A binder to the type II toxin-antitoxin system HicA family toxin of a Deltaproteobacteria bacterium faced a mixed chemical problem: covering hydrophobic side chains on the target's strands while accommodating nearby positive charges and a polar loop.

Target sequence: MNYTGKHLTKAALKLGYMIKEGGKHILVFDPTTGRLISIFPRGKIKKKGTLAAILKQLGVTEAELKNLI

Starting antibody Fv: VH: QVQLVQSGAEVKKPGASVKVSCKASGYTFTNDVIHWVRQAPGQGLEWMGYIYLGGGLTEYNQKFKDRVTMTRDTSTSTVYMELSSLRSEDTAVYYCARLGGSGSDRDYWGQGTLVTVSS VL: DVVMTQSPLSLPVTLGQPASISCRSSQSLLHFNGNNSLHWFQQRPGQSPRRLIYKASNRDSGVPDRFSGSGSGTDFTLKISRVEAEDVGVYYCSQGFQFPLTFGGGTKVEIK

The predicted pose of the binder on its target:
Amino acid sequence: MNYTGKHLTKAALKLGYMIKEGGKHILVFDPTTGRLISIFPRGKIKKKGTLAAILKQLGVTEAELKNLI
Amino acid sequence: QVQLVQSGAEVKKPGASVKVSCKASGYTFTNDVIHWVRQAPGQGLEWMGYIYLGGGLTEYNQKFKDRVTMTRDTSTSTVYMELSSLRSEDTAVYYCARLGGSGSDRDYWGQGTLVTVSS
Amino acid sequence: DVVMTQSPLSLPVTLGQPASISCRSSQSLLHFNGNNSLHWFQQRPGQSPRRLIYKASNRDSGVPDRFSGSGSGTDFTLKISRVEAEDVGVYYCSQGFQFPLTFGGGTKVEIK
């Protein structure tokens, strides 16, 4: 399954993170500290290693991600 | 050793602009944001905004949005804050900061840059 | 904007005695994950601020255990159990719950 930044944004919002969108990138903040925790492009996430890092930063598995998008 | 090192103090006339630099050393913040916070003499802290170092996305406190511009140079790990149309009430120490997260994810602050606006 | 109100503004204290600083927010800072987005900063004379406490009650690394934070929702307290000379400075609460980030007006701790 190919994931995009829009998929990850939907999941992050359901998980309670704060989102800020710029032209090419989406920033995810932890609202309990104000800390930036993840950054990803708006478009397709091409590398498996990049996706794995984002999922770790969001605190979810890929199975959990699928249930949130 | 992580440090944020700011440019030196500045004296400006009303109506001028000032551009303060903040260079990260000992760590590259390209996947991070840098915040700007100012402090007028004898007063509290006021958040001005942030810049995402890698992509340049900014968010400004609405109070400053028409006068503040934040930029960055990723090749030198440096961010800039420019404040235009200066007034005497803009006299303050300006800090750049990387705010902390949870656990051992601590905050780092620059040493501050005094900007004095006087005729 | 979330308004942060601190008291007292000035807190003269005798060395070795406790100190207590109050912070109130204009809206709840309690996130549905159970954490409060309330932080405490210390600014020693002539220095930059540094964070002491995050998420209301968690000490940052290297912060002495005489500092403790408590509270939830809209009411928060920073306590210093036994004030030392190095604790002189101004203390700020802040919220990271939403932008713009905002700070309390500060509490100046002095040795009397």

All structures and changes in binding were computed, not measured. Binder residues carry a VH or VL label and target residues none, with numbering sequential along each chain.

## Round 1: VH L53P+L57F and VL F32I

VH Leu57 lay against Lys20, Glu21, Gly22 and Leu27, and VL Phe32 against Leu15 and Gly16, while VH Leu53 had no stable partner. With these swaps, the binder was predicted to bind more tightly, and it became the parent sequence. VH Phe57 covered Glu21 and Gly22, VL Ile32 grazed Gly16, and VH Pro53 remained unengaged. Arg35 gained a hydrogen bond from the VH Leu99 backbone and packing from VH Asp105, possibly explaining the improvement, though no single swap could be credited.

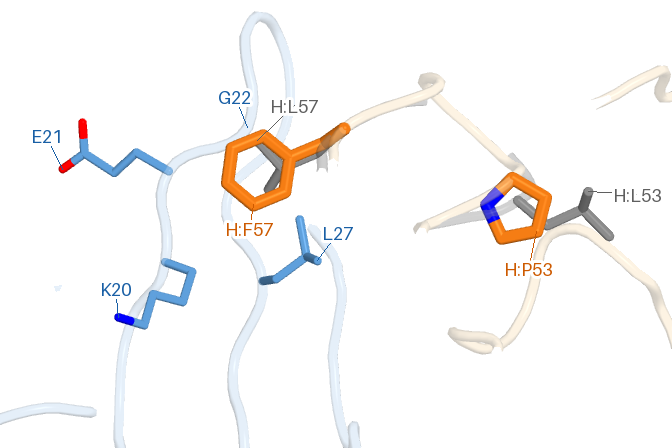
VH L53P+L57F, with old side chains gray, new ones orange, and target Lys20, Glu21, Gly22 and Leu27 blue. Each close-up shows one of several predicted models, with close polar atoms joined by dashes; the text goes by what most predictions agree on, which may be fewer bonds.

## Round 2: VH L99Y

VH Leu99 bonded to Arg35 through its backbone. Swapped into the parent sequence, tyrosine was predicted to impair binding severely. No reliable complex emerged, perhaps because the ring did not fit.

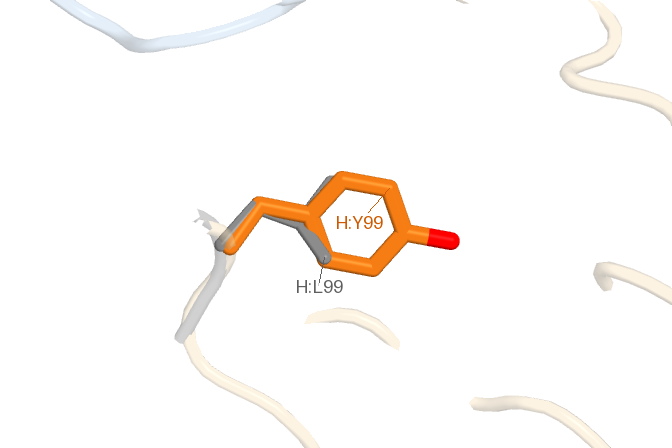
VH L99Y, with no target residue near enough to draw.

## Round 3: VL S37G

VL Ser37 hydrogen-bonded to the backbone of Pro31 and Thr32 and rested on Thr32. The glycine variant was computed to associate more readily and was carried forward. Glycine only brushed those residues, but VL His39 gained a hydrogen bond to the Thr33 backbone and VL Phe97 met Pro31. Removing the side chain may have let the target loop settle better.

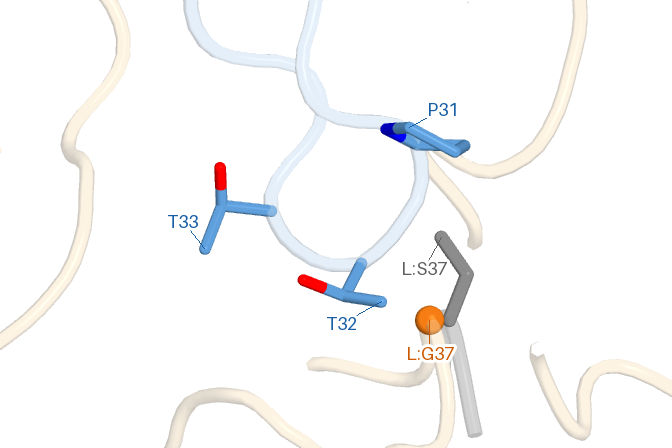
VL S37G beside Pro31, Thr32 and Thr33.

## Round 4: VH F57S and VL H39Y+F99L

VH Phe57 touched Gly22, VL His39 held Thr33, and VL Phe99 covered Met18, Lys20 and Phe29. With all three replaced, predicted binding was far weaker. No dependable structure resulted; lost aromatic surface and crowding at Thr33 were both plausible causes.

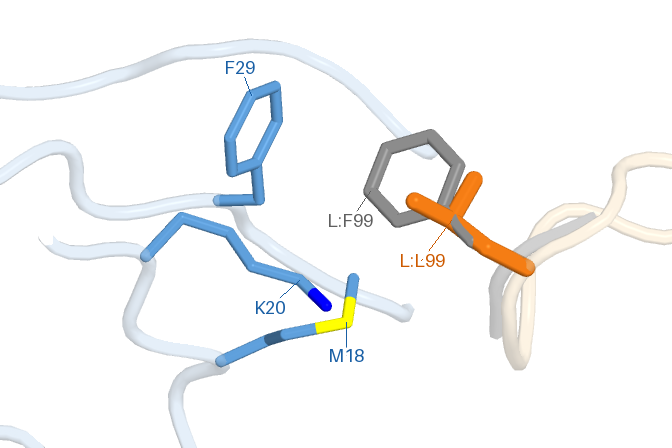
VL F99L overlaid on the parent pose, near Met18, Lys20 and Phe29.

## Round 5: VH G101A and VL K55H+G96E

VL Lys55 rested on Thr32 and Thr33. VH Gly101 skimmed Thr33 and Arg35, as VL Gly96 did Met18, Pro31 and Gly34. Together the swaps sharply impaired modelled binding. The binder could not be placed with confidence, and their effects could not be separated.

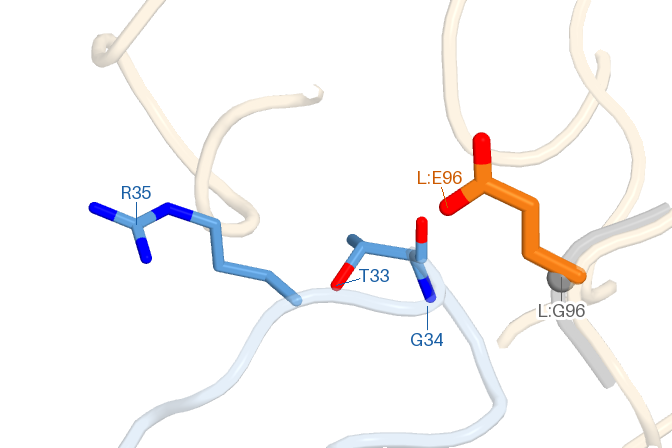
VL G96E overlaid on the parent pose, near Thr33, Gly34 and Arg35.

## Round 6: VH N31G+L99G and VL F99V

VH Asn31 grazed Leu36 and Ile39, VH Leu99 bonded to Arg35, and VL Phe99 covered Met18, Lys20 and Phe29. This variant was expected to associate much less readily. Its geometry was uncertain, but three smaller residues may have cost packing and loosened the loops.

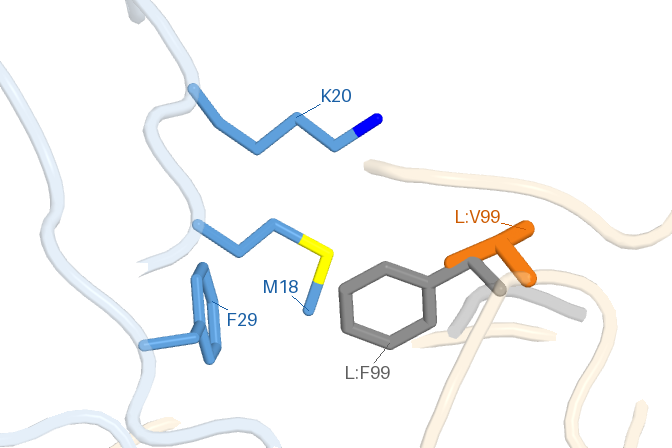
VL F99V overlaid on the parent pose, near Met18, Lys20 and Phe29.

## Round 7: VH E59N+L99I and VL F97I

VH Glu59 formed a salt bridge with Lys20, VH Leu99 bonded to Arg35, and VL Phe97 held Pro31 through packing and a backbone hydrogen bond. With these swaps, the binder was predicted to bind far less tightly. No trustworthy arrangement was found; neutralizing the partner of Lys20 was one possible cause.

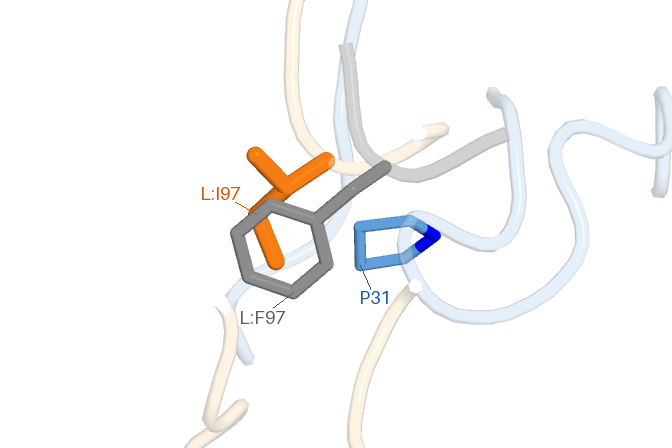
VL F97I beside Pro31.

## Round 8: VH L99E

The only steady contact of VH Leu99 remained its backbone bond to Arg35. Placed in the parent sequence, glutamate greatly impaired computed binding. No convincing complex formed, suggesting that a nearby arginine was not enough to make an acid suitable here.

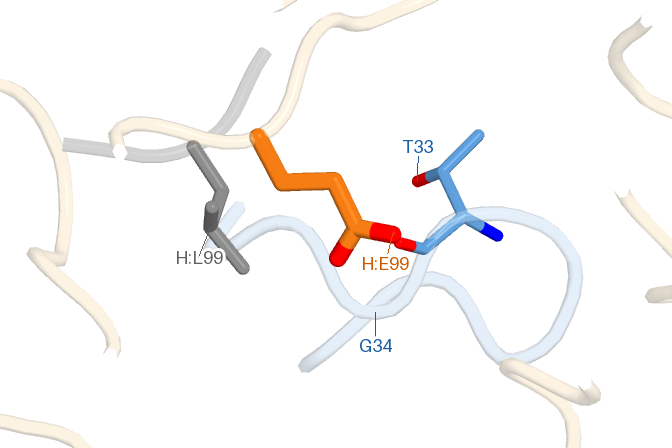
VH L99E beside Thr33 and Gly34.

## Round 9: VL G96F

VL Gly96 scarcely reached Met18, Pro31 and Gly34. The phenylalanine variant was predicted to associate more readily and became the parent sequence. Its ring lay against Thr33, VH Leu99 now met Gly34, and the VL His39 hydrogen bond moved to the Thr32 backbone. The ring probably filled spare room beside the target loop.

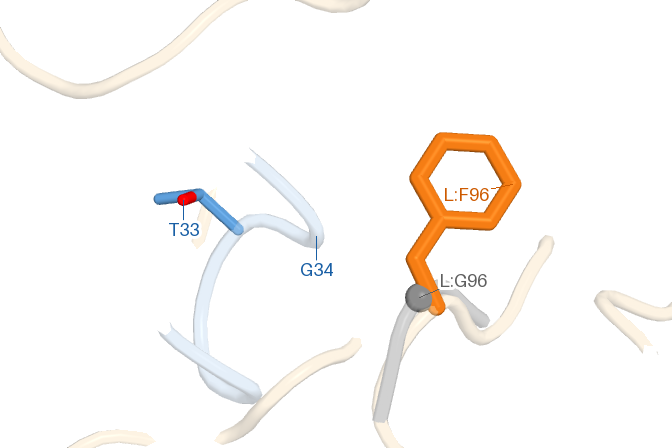
VL G96F beside Thr33 and Gly34.

## Round 10: VH D32I

VH Asp32 formed a salt bridge with Arg35. With isoleucine there, modelled binding was much weaker. The binder found no reliable placement, probably because a hydrocarbon could not replace the charge pairing.

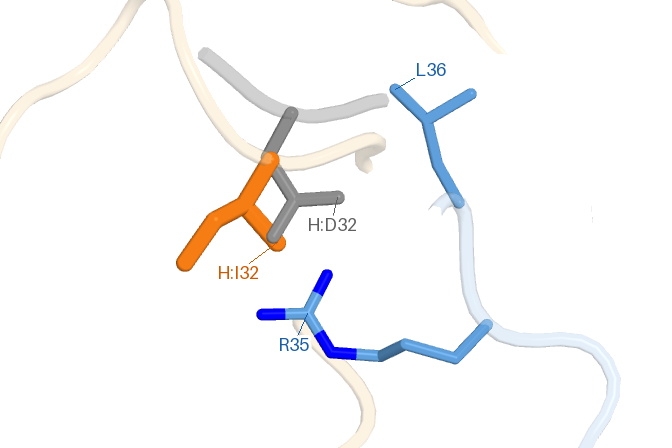
VH D32I overlaid on the parent pose, near Arg35 and Leu36.

## Round 11: VL F99W

VL Phe99 sat against Met18, Lys20 and Phe29. Swapping in tryptophan was predicted to impair binding severely. Those contacts survived, but VH Leu99 lost its packing against Gly34 and VL Phe97 against Pro31, as though the larger ring had displaced the target.

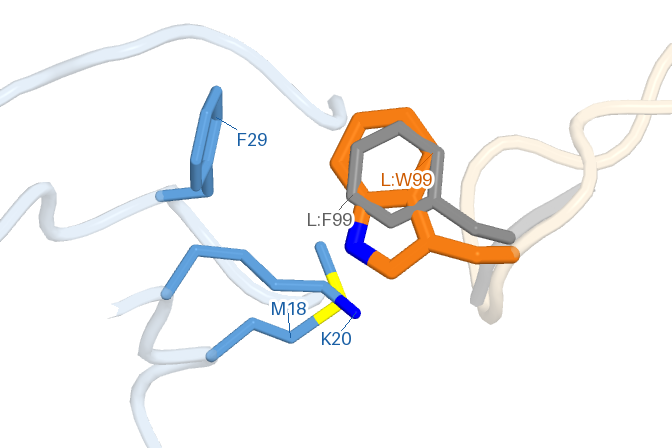
VL F99W beside Met18, Lys20 and Phe29.

## Round 12: VH Y52R

VH Tyr52 covered Leu27 and Ile39. The arginine variant was computed to associate far less readily. No credible complex emerged; a charged group presumably suited this hydrophobic patch poorly.

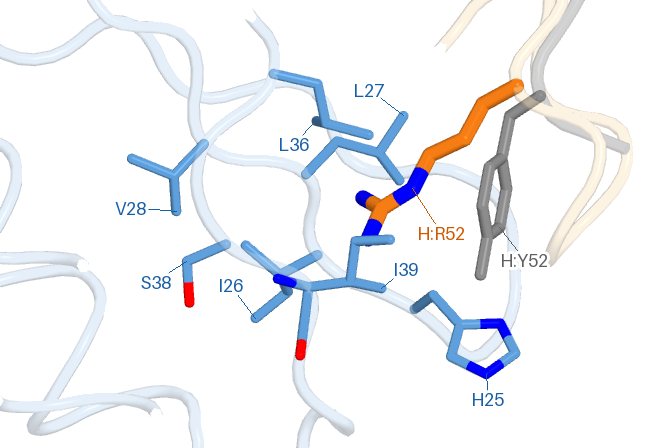
VH Y52R overlaid on the parent pose, near residues including His25, Leu27, Leu36 and Ile39.

## Round 13: VH L99E

In the parent sequence carrying VL Phe96, VH Leu99 touched Gly34 and bonded to Arg35. With glutamate, the binder was again predicted to bind far less tightly. The acid touched both residues and VL Phe96 reached Gly34, but the backbone bond disappeared. That loss, or partial burial of the charge, may have been responsible.

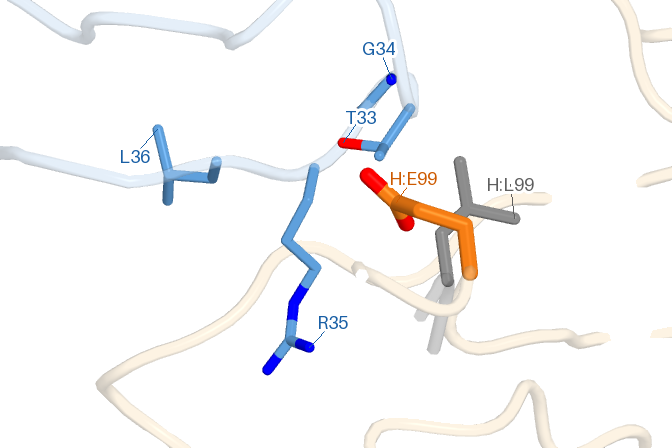
VH L99E beside Thr33, Gly34, Arg35 and Leu36.

## Round 14: VH G55L+L99E+G101S

VH Gly55 had no stable partner, VH Leu99 engaged Gly34 and Arg35, and VH Gly101 skimmed Thr33 and Arg35. The combined swaps greatly reduced predicted binding. VH Leu55 reached His25 and VH Ser101 hydrogen-bonded to Arg35, but VH Glu99 kept only Gly34, and VL His39 left Thr33. The losses apparently outweighed the new contacts.

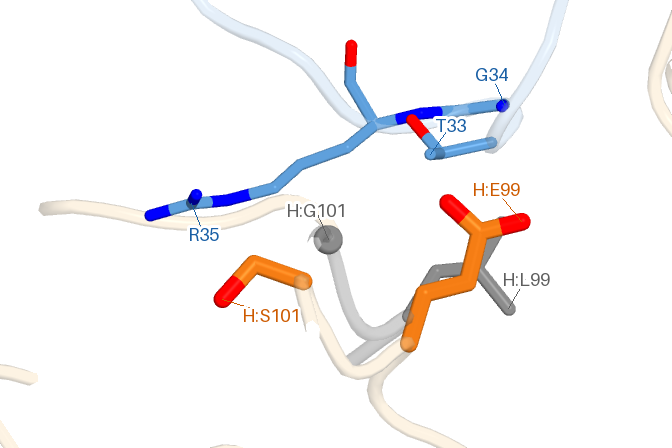
VH L99E+G101S beside Thr33, Gly34 and Arg35.

## Round 15: VH G101S

VH Gly101, in light contact with Thr33 and Arg35, was replaced alone. The variant was expected to associate much less readily. Serine pressed against both residues, while VL His39 and VL Lys55 lost their packing against Thr33, suggesting that even a small side chain shifted the target loop.

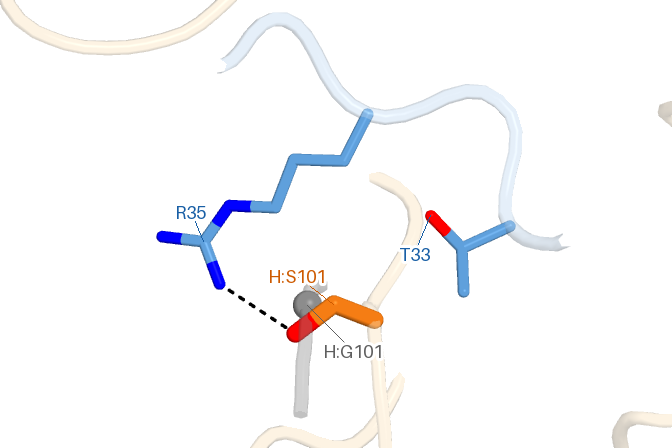
VH G101S beside Thr33 and Arg35.

## What the predictions favored

The best design, from round 9, carried VH L53P+L57F and VL F32I+S37G+G96F. It was predicted to bind far better than the starting antibody, with moderate confidence in its interface.

Final sequence: VH: QVQLVQSGAEVKKPGASVKVSCKASGYTFTNDVIHWVRQAPGQGLEWMGYIYPGGGFTEYNQKFKDRVTMTRDTSTSTVYMELSSLRSEDTAVYYCARLGGSGSDRDYWGQGTLVTVSS VL: DVVMTQSPLSLPVTLGQPASISCRSSQSLLHINGNNGLHWFQQRPGQSPRRLIYKASNRDSGVPDRFSGSGSGTDFTLKISRVEAEDVGVYYCSQFFQFPLTFGGGTKVEIK

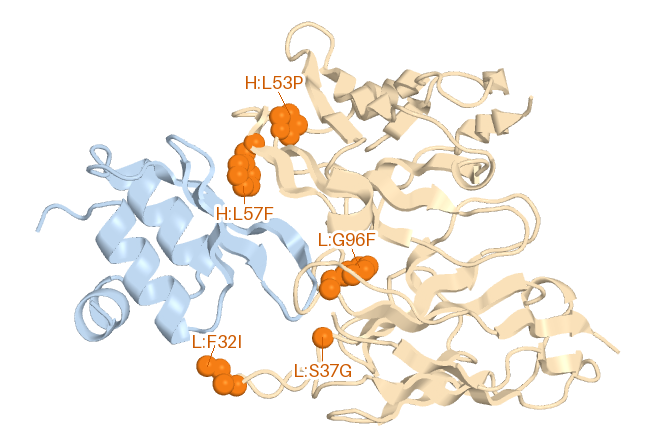
The final complex, with the target pale blue, the binder pale orange and changed side chains as orange spheres.

The predictions favored aromatic rings over the target's strands: VH Tyr50 on Phe29 alongside VH Val33, VH Tyr52 on Leu27 and Ile39, and VL Phe99 on Met18, Lys20 and Phe29. Acids met the positive charges, with VH Asp32 and VH Asp105 at Arg35 and VH Glu59 at Lys20, although only VH Asp32 was varied alone. The stretch from Pro31 to Gly34 was best served by packing from VL Phe96, VL Phe97 and VH Leu99, a hydrogen bond from VL His39, and room left by VL Gly37 and VH Gly101.

They disfavored removing the charge of VH Asp32, placing arginine at VH 52 or glutamate or tyrosine at VH 99, and enlarging VL Phe99 or VH Gly101, where extra bulk appeared to cost other residues their hold on the target.